A minibinder against Immunity protein 50

The target is Immunity protein 50, with the sequence: MNGPERHNARAKERPALIPRWIDLVRNSDILGTLYSDVPPLESVRLRSFHLNWRGPALTLRIDLPTYPDPDRVPPEWSERGHNTLQLQVQFAAVEDLTVRGWIPAVPVDISLAALPYRRILVRIAESGFGFSFTSSDSLTVGHISSYRMTETGSDDVPHAFVSRLDTRLFTSLPGTHESSFFL

The starting minibinder has the sequence: MSDQEKELEELFEKVEKLMNSGKITPLAGASFTVEIKPDGVKVSPEGMKEIEKLLKELEKEEEK

Co-folded model of the target and the binder:
């Protein structure tokens, strides 16, 4: 006979936080060329998000909290005064999207917690704002760019892209909703 | 709470309801983007139109 204590212990478990989001990224090699240690998703600027119901997929466009080491980027980026690296992170098989409050214009922390069956809980928390969803634990990154953030915190300036295809298509970042962005 | 923030919260309540309904096919193709600017949060006009279209499809299914 199973004791009641074993049954009740399951109800008190909290999901384990994933210590390194980069370990979930299928195409992480490109970030490894820019960073010896990819920064955590702490104090990131969330610039936009895009929900595509075909997956459903959710894509976040974010500024990472630290800039790459100068010897890991083209010297032209430093000469232009670039100080910010931006990328898009795509989450697949999205479920249970919840948005409460309004999305802050300040840096936020993005936490990932492991769920059963190769799923994760993604949570962005700030005072007065709740944004969370679940997804597959397999992430994709893309559209990595470098720019000089304005004194007002804007990214609406020329971006230099890591990818040669992006460089040929864009000189400033189009919005996350631009489907031609991936063609 | 500003009018834009109230509208956004109402939008996400509708999105949450649609996602949980199980009636939206992945091939519906609807998508939308939220931009977070220093002066506020913006939802694209195309995104708003797509949400309205999907809500009408859901209402039509419930009438059958």
């Amino acid at each position: 006979m199973n004791g009641p204590e074993r049954h009740n212990a399951r109800a008190k478990e909290r999901p384990a936080l994933i210590p390194r989001w980069i370990d979930l990224v299928r195409n992480s090699d490109i970030l490894g060329t820019l960073y010896s240690d990819v920064p955590p998703l702490e104090s990131v600027r969330l610039r936009s998000f895009h929900l595509n119901w075909r997956g459903p997929a959710l894509t976040l466009r974010i500024d990472l909290p630290t800039y790459p080491d100068p010897d890991r980027v083209p010297p032209e980026w430093s000469e232009r005064g670039h100080n910010t690296l931006q990328l898009q992170v795509q989450f697949a098989a999205v479920e249970d999207l919840t948005v409460r409050g309004w999305i802050p214009a300040v840096p936020v922390d993005i936490s990932l917690a492991a769920l059963p069956y190769r799923r994760i809980l993604v949570r962005i928390a700030e005072s007065g704002f709740g944004f969370s969803f679940t997804s597959s634990d397999s992430l994709t990154v893309g559209h990595i760019s470098s720019y000089r953030m304005t004194e007002t915190g804007s990214d609406d300036v020329p971006h230099a892209f890591v990818s040669r295809l992006d460089t040929r298509l864009f000189t400033s970042l189009p919005g996350t909703h631009e489907s031609s962005f991936f063609l | 709470m500003s009018d834009q923030e109230k509208e956004l919260e109402e939008l996400f309540e509708k999105v949450e309801k649609l996602m949980n309904s199980g009636k939206i096919t992945p091939l519906a193709g609807a998508s939308f983007t939220v931009e977070i600017k220093p002066d506020g949060v913006k939802v694209s006009p195309e995104g708003m139109k797509e949400i309205e279209k999907l809500l009408k499809e859901l209402e039509k299914e419930e009438e059958k």

All structures and binding effects described here are inferred by computation, not observed in experiments.

The first design makes the substitution V15L in the binder's first helix, and the modeled complex suggests tighter binding than at the start. Leucine rests against target W53, as valine does, so the differences lie elsewhere. Binder F12 gains target W102, binder M19 loses target V94, and hydrogen bonding to target H50 passes from binder S31 to T33 and the backbone of F32. The longer side chain may seat the helix a little differently. This design becomes the baseline, the best so far.

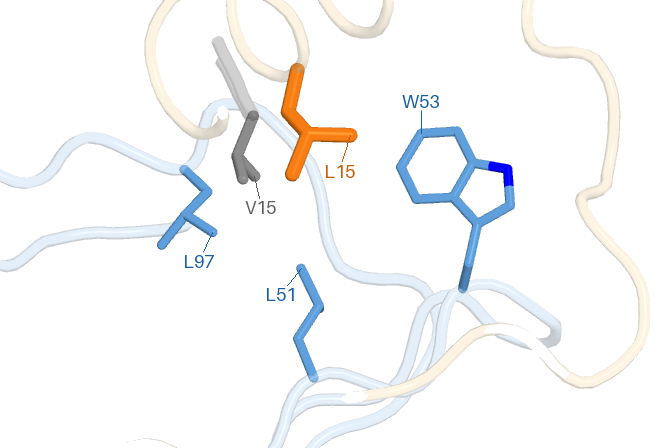
V15L, with the old side chain in gray, the new one in orange, and target L51, W53 and L97 in blue. Here and below, any dashes link polar atoms that lie close in one sampled model; the text goes by what most predictions agree on, which may be fewer bonds.

V41A, in the binder's second strand, likely leaves complex formation about the same. Both side chains reach target W102, which suggests that valine's extra methyl groups add little here. The baseline keeps V41.

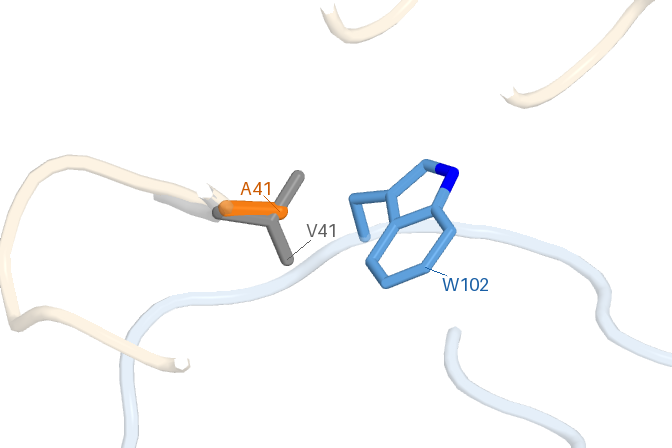
V41A beside target W102.

For E35I, in the first strand, the model indicates a far weaker interface. The glutamate forms a salt bridge with target R61, which an uncharged isoleucine cannot replace. The variant has no reliable placement on the target, so the lost charge pair is only a plausible cause. E35 stays.

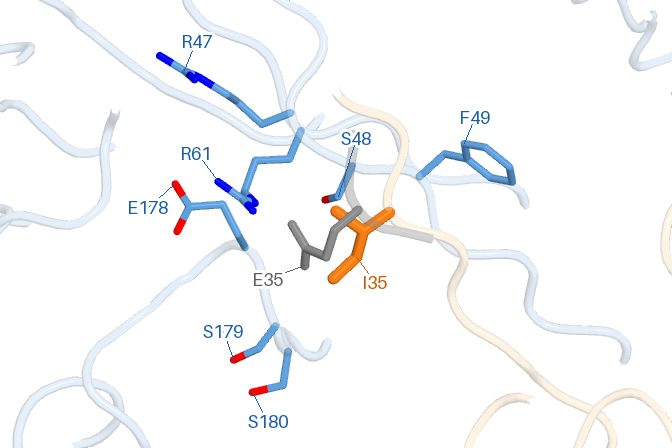
E35I laid onto the baseline's pose, near target R47, S48, F49 and R61.

The next design combines I24V in the first helix with A30E in the loop after it, and modeling suggests much looser binding. In the baseline, I24 grazes target W53, and A30 shares a backbone hydrogen bond with the same tryptophan. A larger, charged residue may fit poorly where the backbones meet, but the variant's position is uncertain and the substitutions cannot be separated. Neither is kept.

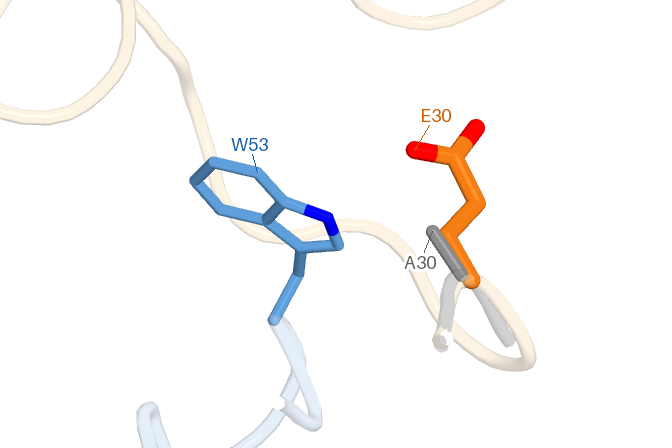
A30E beside target W53.

L18I in the first helix, together with P38I in the loop between the strands, likely disfavors complex formation strongly. L18 has no consistent target partner in the baseline, and P38 only brushes target P104 and A105. Such light contacts do not explain the loss, and the variant yields no dependable complex to inspect. Both substitutions are dropped.

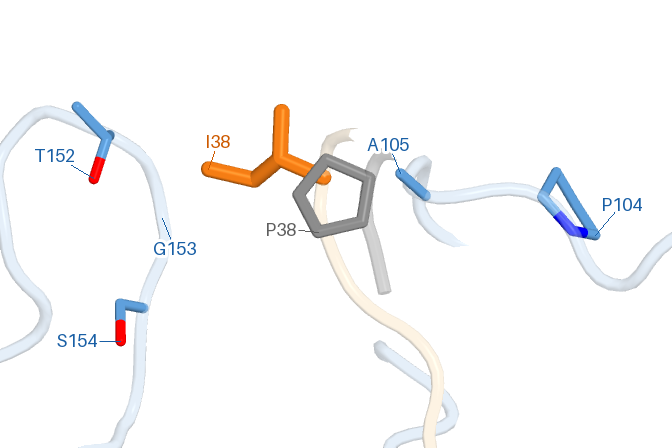
P38I near target P104, A105 and T152 to S154.

With N20D in the first helix and E35N in the first strand, the model indicates a greatly weakened interface and cannot place the binder with confidence. N20 makes only glancing contact with target D96, although an aspartate there could be repelled. E35N removes the charge that pairs with target R61. The result agrees with E35I, but N20D may share the responsibility, and the baseline stands.

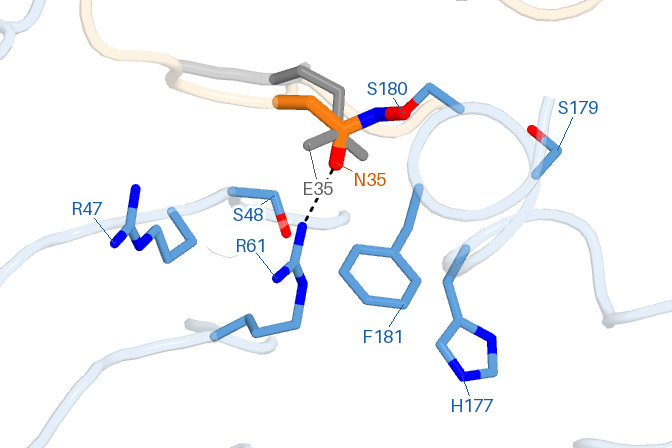
E35N near target R47, S48, R61 and H177.

For P38V alone, modeling suggests far looser binding, again without a trustworthy arrangement of the two chains. Since P38 hardly meets target P104 and A105, its value may lie in its ring, which restricts the backbone and could shape the turn between the binder's strands. The proline is retained.

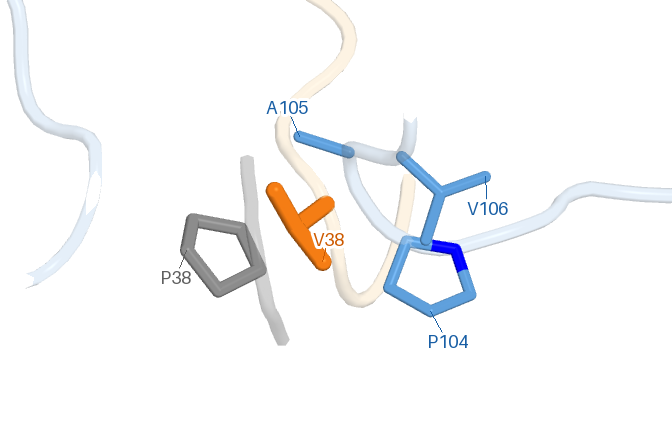
P38V laid onto the baseline's pose, near target P104, A105 and V106.

A28S in the loop after the first helix, paired with T33N in the first strand, likely makes complex formation much less favorable. A28 has no regular contact with the target, while T33 hydrogen-bonds to target H50. Asparagine differs from threonine in reach and is less suited to a strand, so it may disturb this region. The variant's placement is unreliable, however, and neither substitution can be singled out. Both are discarded.

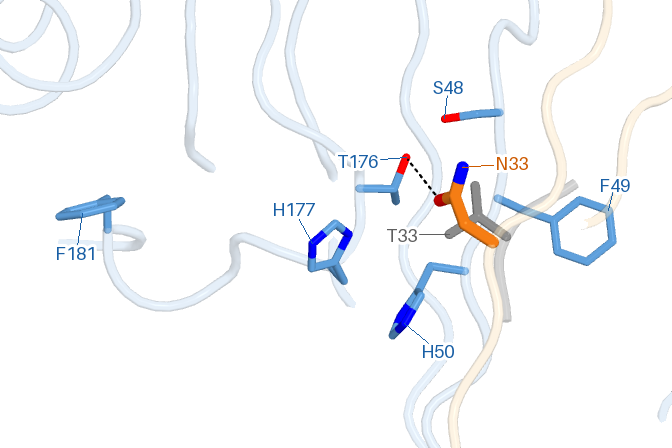
T33N near target S48, F49, H50, T176 and H177.

According to the model, F32V in the first strand strengthens the interface. Valine preserves the backbone pairing and side-chain contact with target L51, gives up a hydrogen bond to target H50, and adds contact with target W53. Binder L15 now reaches target F49 and L51. Binder F12 trades target L97 and W102 for R100, which loses its salt bridge to binder E16. Valine suits a strand, and its smaller size may let the helix settle closer to the target's hydrophobic surface. The baseline now carries V15L and F32V.

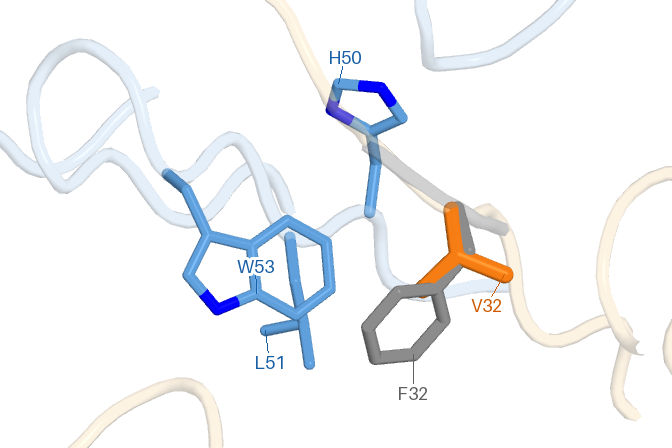
F32V beside target H50, L51 and W53.

The modeled complex suggests that I51M, in the binder's second helix, loosens binding. Isoleucine has no lasting contact with the target, whereas methionine just reaches target W53. That marginal contact does not account for the result; the flexible side chain may support the binder's own fold less well. I51 stays.

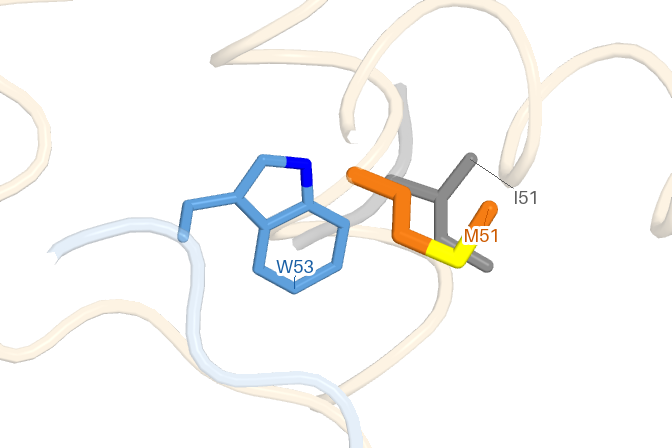
I51M beside target W53.

L8V and I24K, both in the first helix, together likely favor complex formation. Valine keeps leucine's contact with target W102, while lysine gives up isoleucine's contact with target W53. Elsewhere, binder M19 gains target A57, the backbone of binder A30 gains a hydrogen bond to W53, and binder V32 loses its side-chain contact with target L51. Lysine is well suited to solvent, and releasing W53 may let the neighboring loop adjust, but the credit belongs to the pair. Both join the baseline.

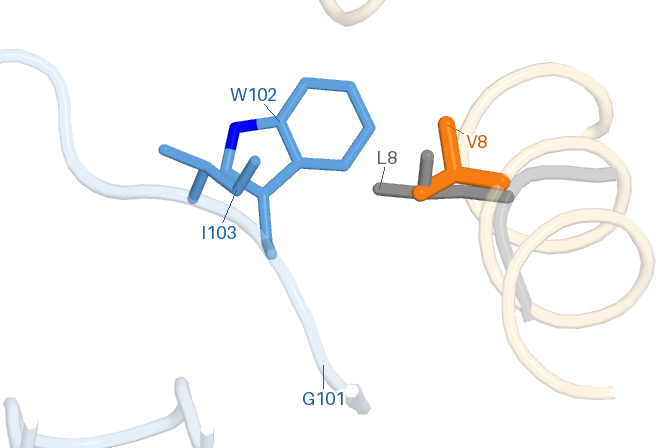
L8V beside target G101, W102 and I103.

For E5Q, near the start of the first helix, the model indicates an interface of about the same strength. Glutamine lies against target W102 as glutamate does, so this contact seems not to need the negative charge. The baseline keeps E5.

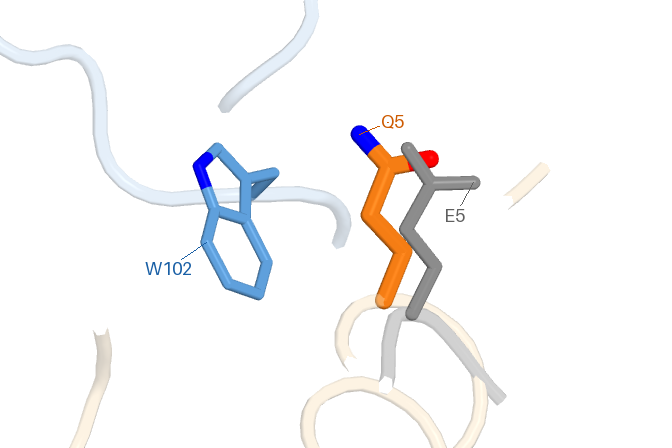
E5Q beside target W102.

When E5Q is combined with I51M, modeling suggests looser binding. Binder position 5 still meets target W102, the methionine skims target W53, and binder V32 regains its side-chain contact with target L51. These contacts do not explain the loss. Since E5Q alone makes little difference, I51M is the likelier cause, and neither is adopted.

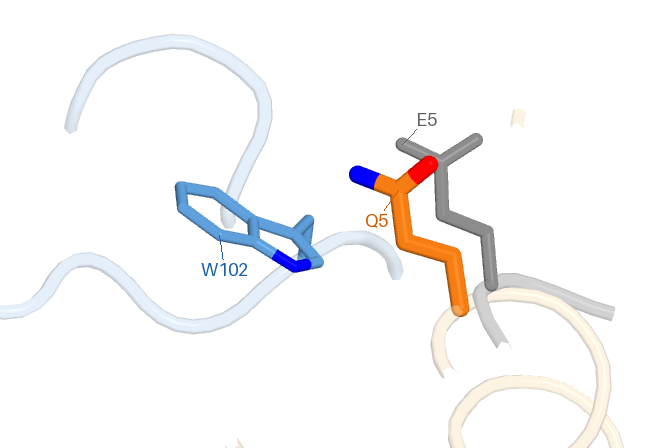
E5Q, from the design that also carries I51M, beside target W102.

E5Q with the loop substitution A28E likely leaves complex formation essentially unaffected. Binder position 5 no longer holds steadily to target W102, and position 28 loses its faint contact with target R54. The new glutamate forms no salt bridge with that arginine, a reminder that nearby opposite charges need not pair. The baseline is unchanged.

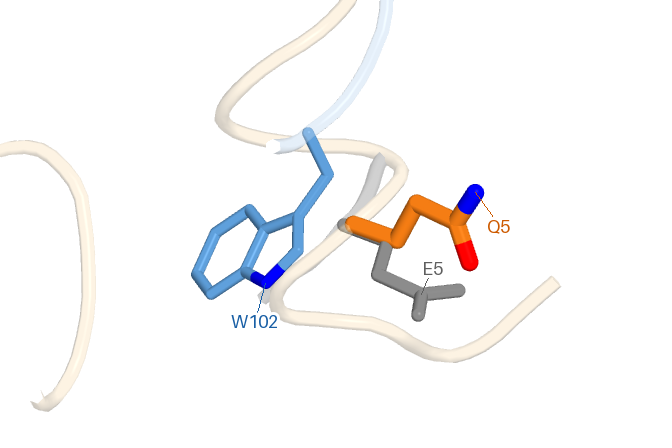
E5Q, from the design that also carries A28E, near target W102.

I51M alone, now made on the baseline that includes L8V and I24K, weakens the modeled interface. Methionine again only grazes target W53. This time binder M19 loses target A57 and binder A30 loses its added hydrogen bond to W53, both of which arrived with that pair. All the I51M designs are consistent with isoleucine serving the binder's internal packing better, and it remains.

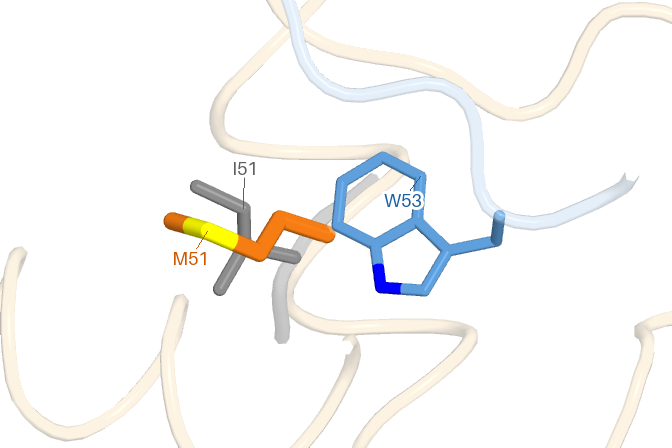
I51M near target W53.

The modeled complex suggests that K37Y, at the end of the first strand, loosens binding. Neither side chain engages the target consistently, yet hydrogen bonds are lost between binder N20 and the backbone of target D96, and between the backbone of binder A30 and target W53. The effect appears indirect, and the contacts do not show how it arises. K37 is kept.

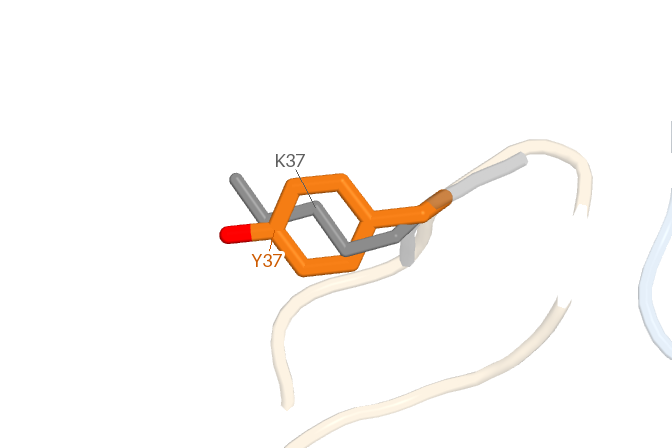
K37Y, with no target residue close enough to be drawn.

V8S in the first helix, with V34I in the first strand, likely disfavors complex formation. The small, polar serine loses valine's contact with target W102, whereas isoleucine preserves both the backbone pairing and the side-chain contact with target F49. Binder F12 also loses target R100, binder M19 loses target A57, and binder A30 loses a hydrogen bond to target W53. Reduced hydrophobic cover for W102 is a reasonable explanation, though extra bulk at position 34 may contribute. Neither substitution is carried forward.

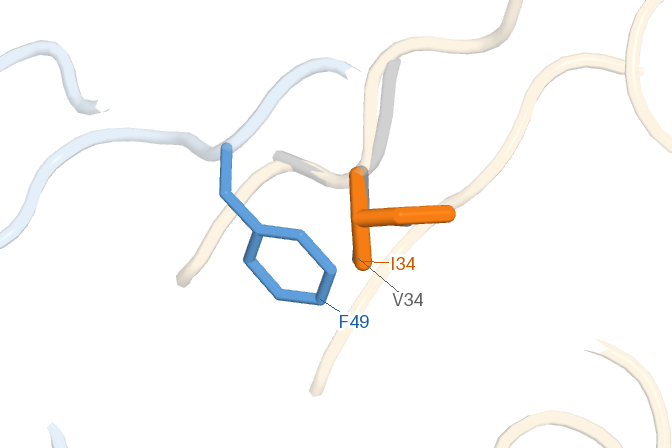
V34I beside target F49.

The best design overall carries L8V, V15L, I24K and F32V. It is predicted to bind far better than the starting design, and its interface is modeled with confidence. Its sequence is: MSDQEKEVEELFEKLEKLMNSGKKTPLAGASVTVEIKPDGVKVSPEGMKEIEKLLKELEKEEEK

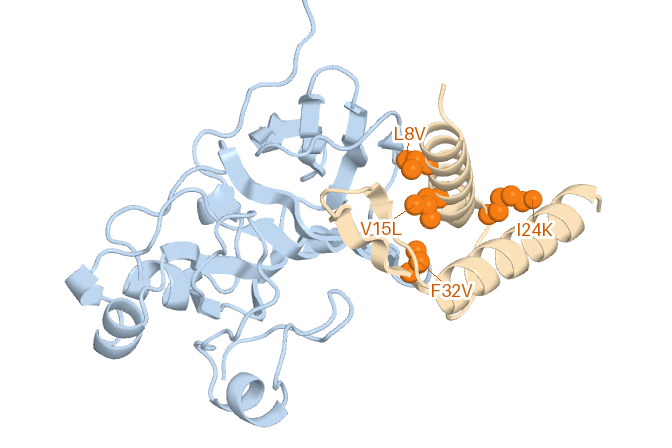
The whole final complex, with the target in pale blue, the binder in pale orange, and the side chains that differ from the start as orange spheres.

The predictions favor a binder that lays a strand alongside the target's own and covers the adjoining hydrophobic surface with a helix. Binder A30, V32, V34 and I36 pair through their backbones with target W53, L51, F49 and R47, respectively, and valine is preferred to phenylalanine at position 32. Polar side chains complete this edge: binder S31 hydrogen-bonds to target H50, and binder E35 supplies a negative charge for target R61. The helix needs hydrophobic side chains, with V8 against target W102, F12 against target V99, R100 and I103, L15 against target F49 and L51, and M19 among target L51, W53, V94 and L97. Beside them, binder E16 and N20 hydrogen-bond to the target's backbone.

In the models, binder position 5 tolerates glutamine, position 41 tolerates alanine, and lysine does well at position 24 in company with V8. The predictions argue against removing the charge at 35, replacing the proline at 38 with a branched residue, and placing methionine at 51 or tyrosine at 37, even though the last three positions scarcely meet the target. Serine at 8, glutamate at 30 and asparagine at 33 also call for caution, although each is seen only alongside another substitution.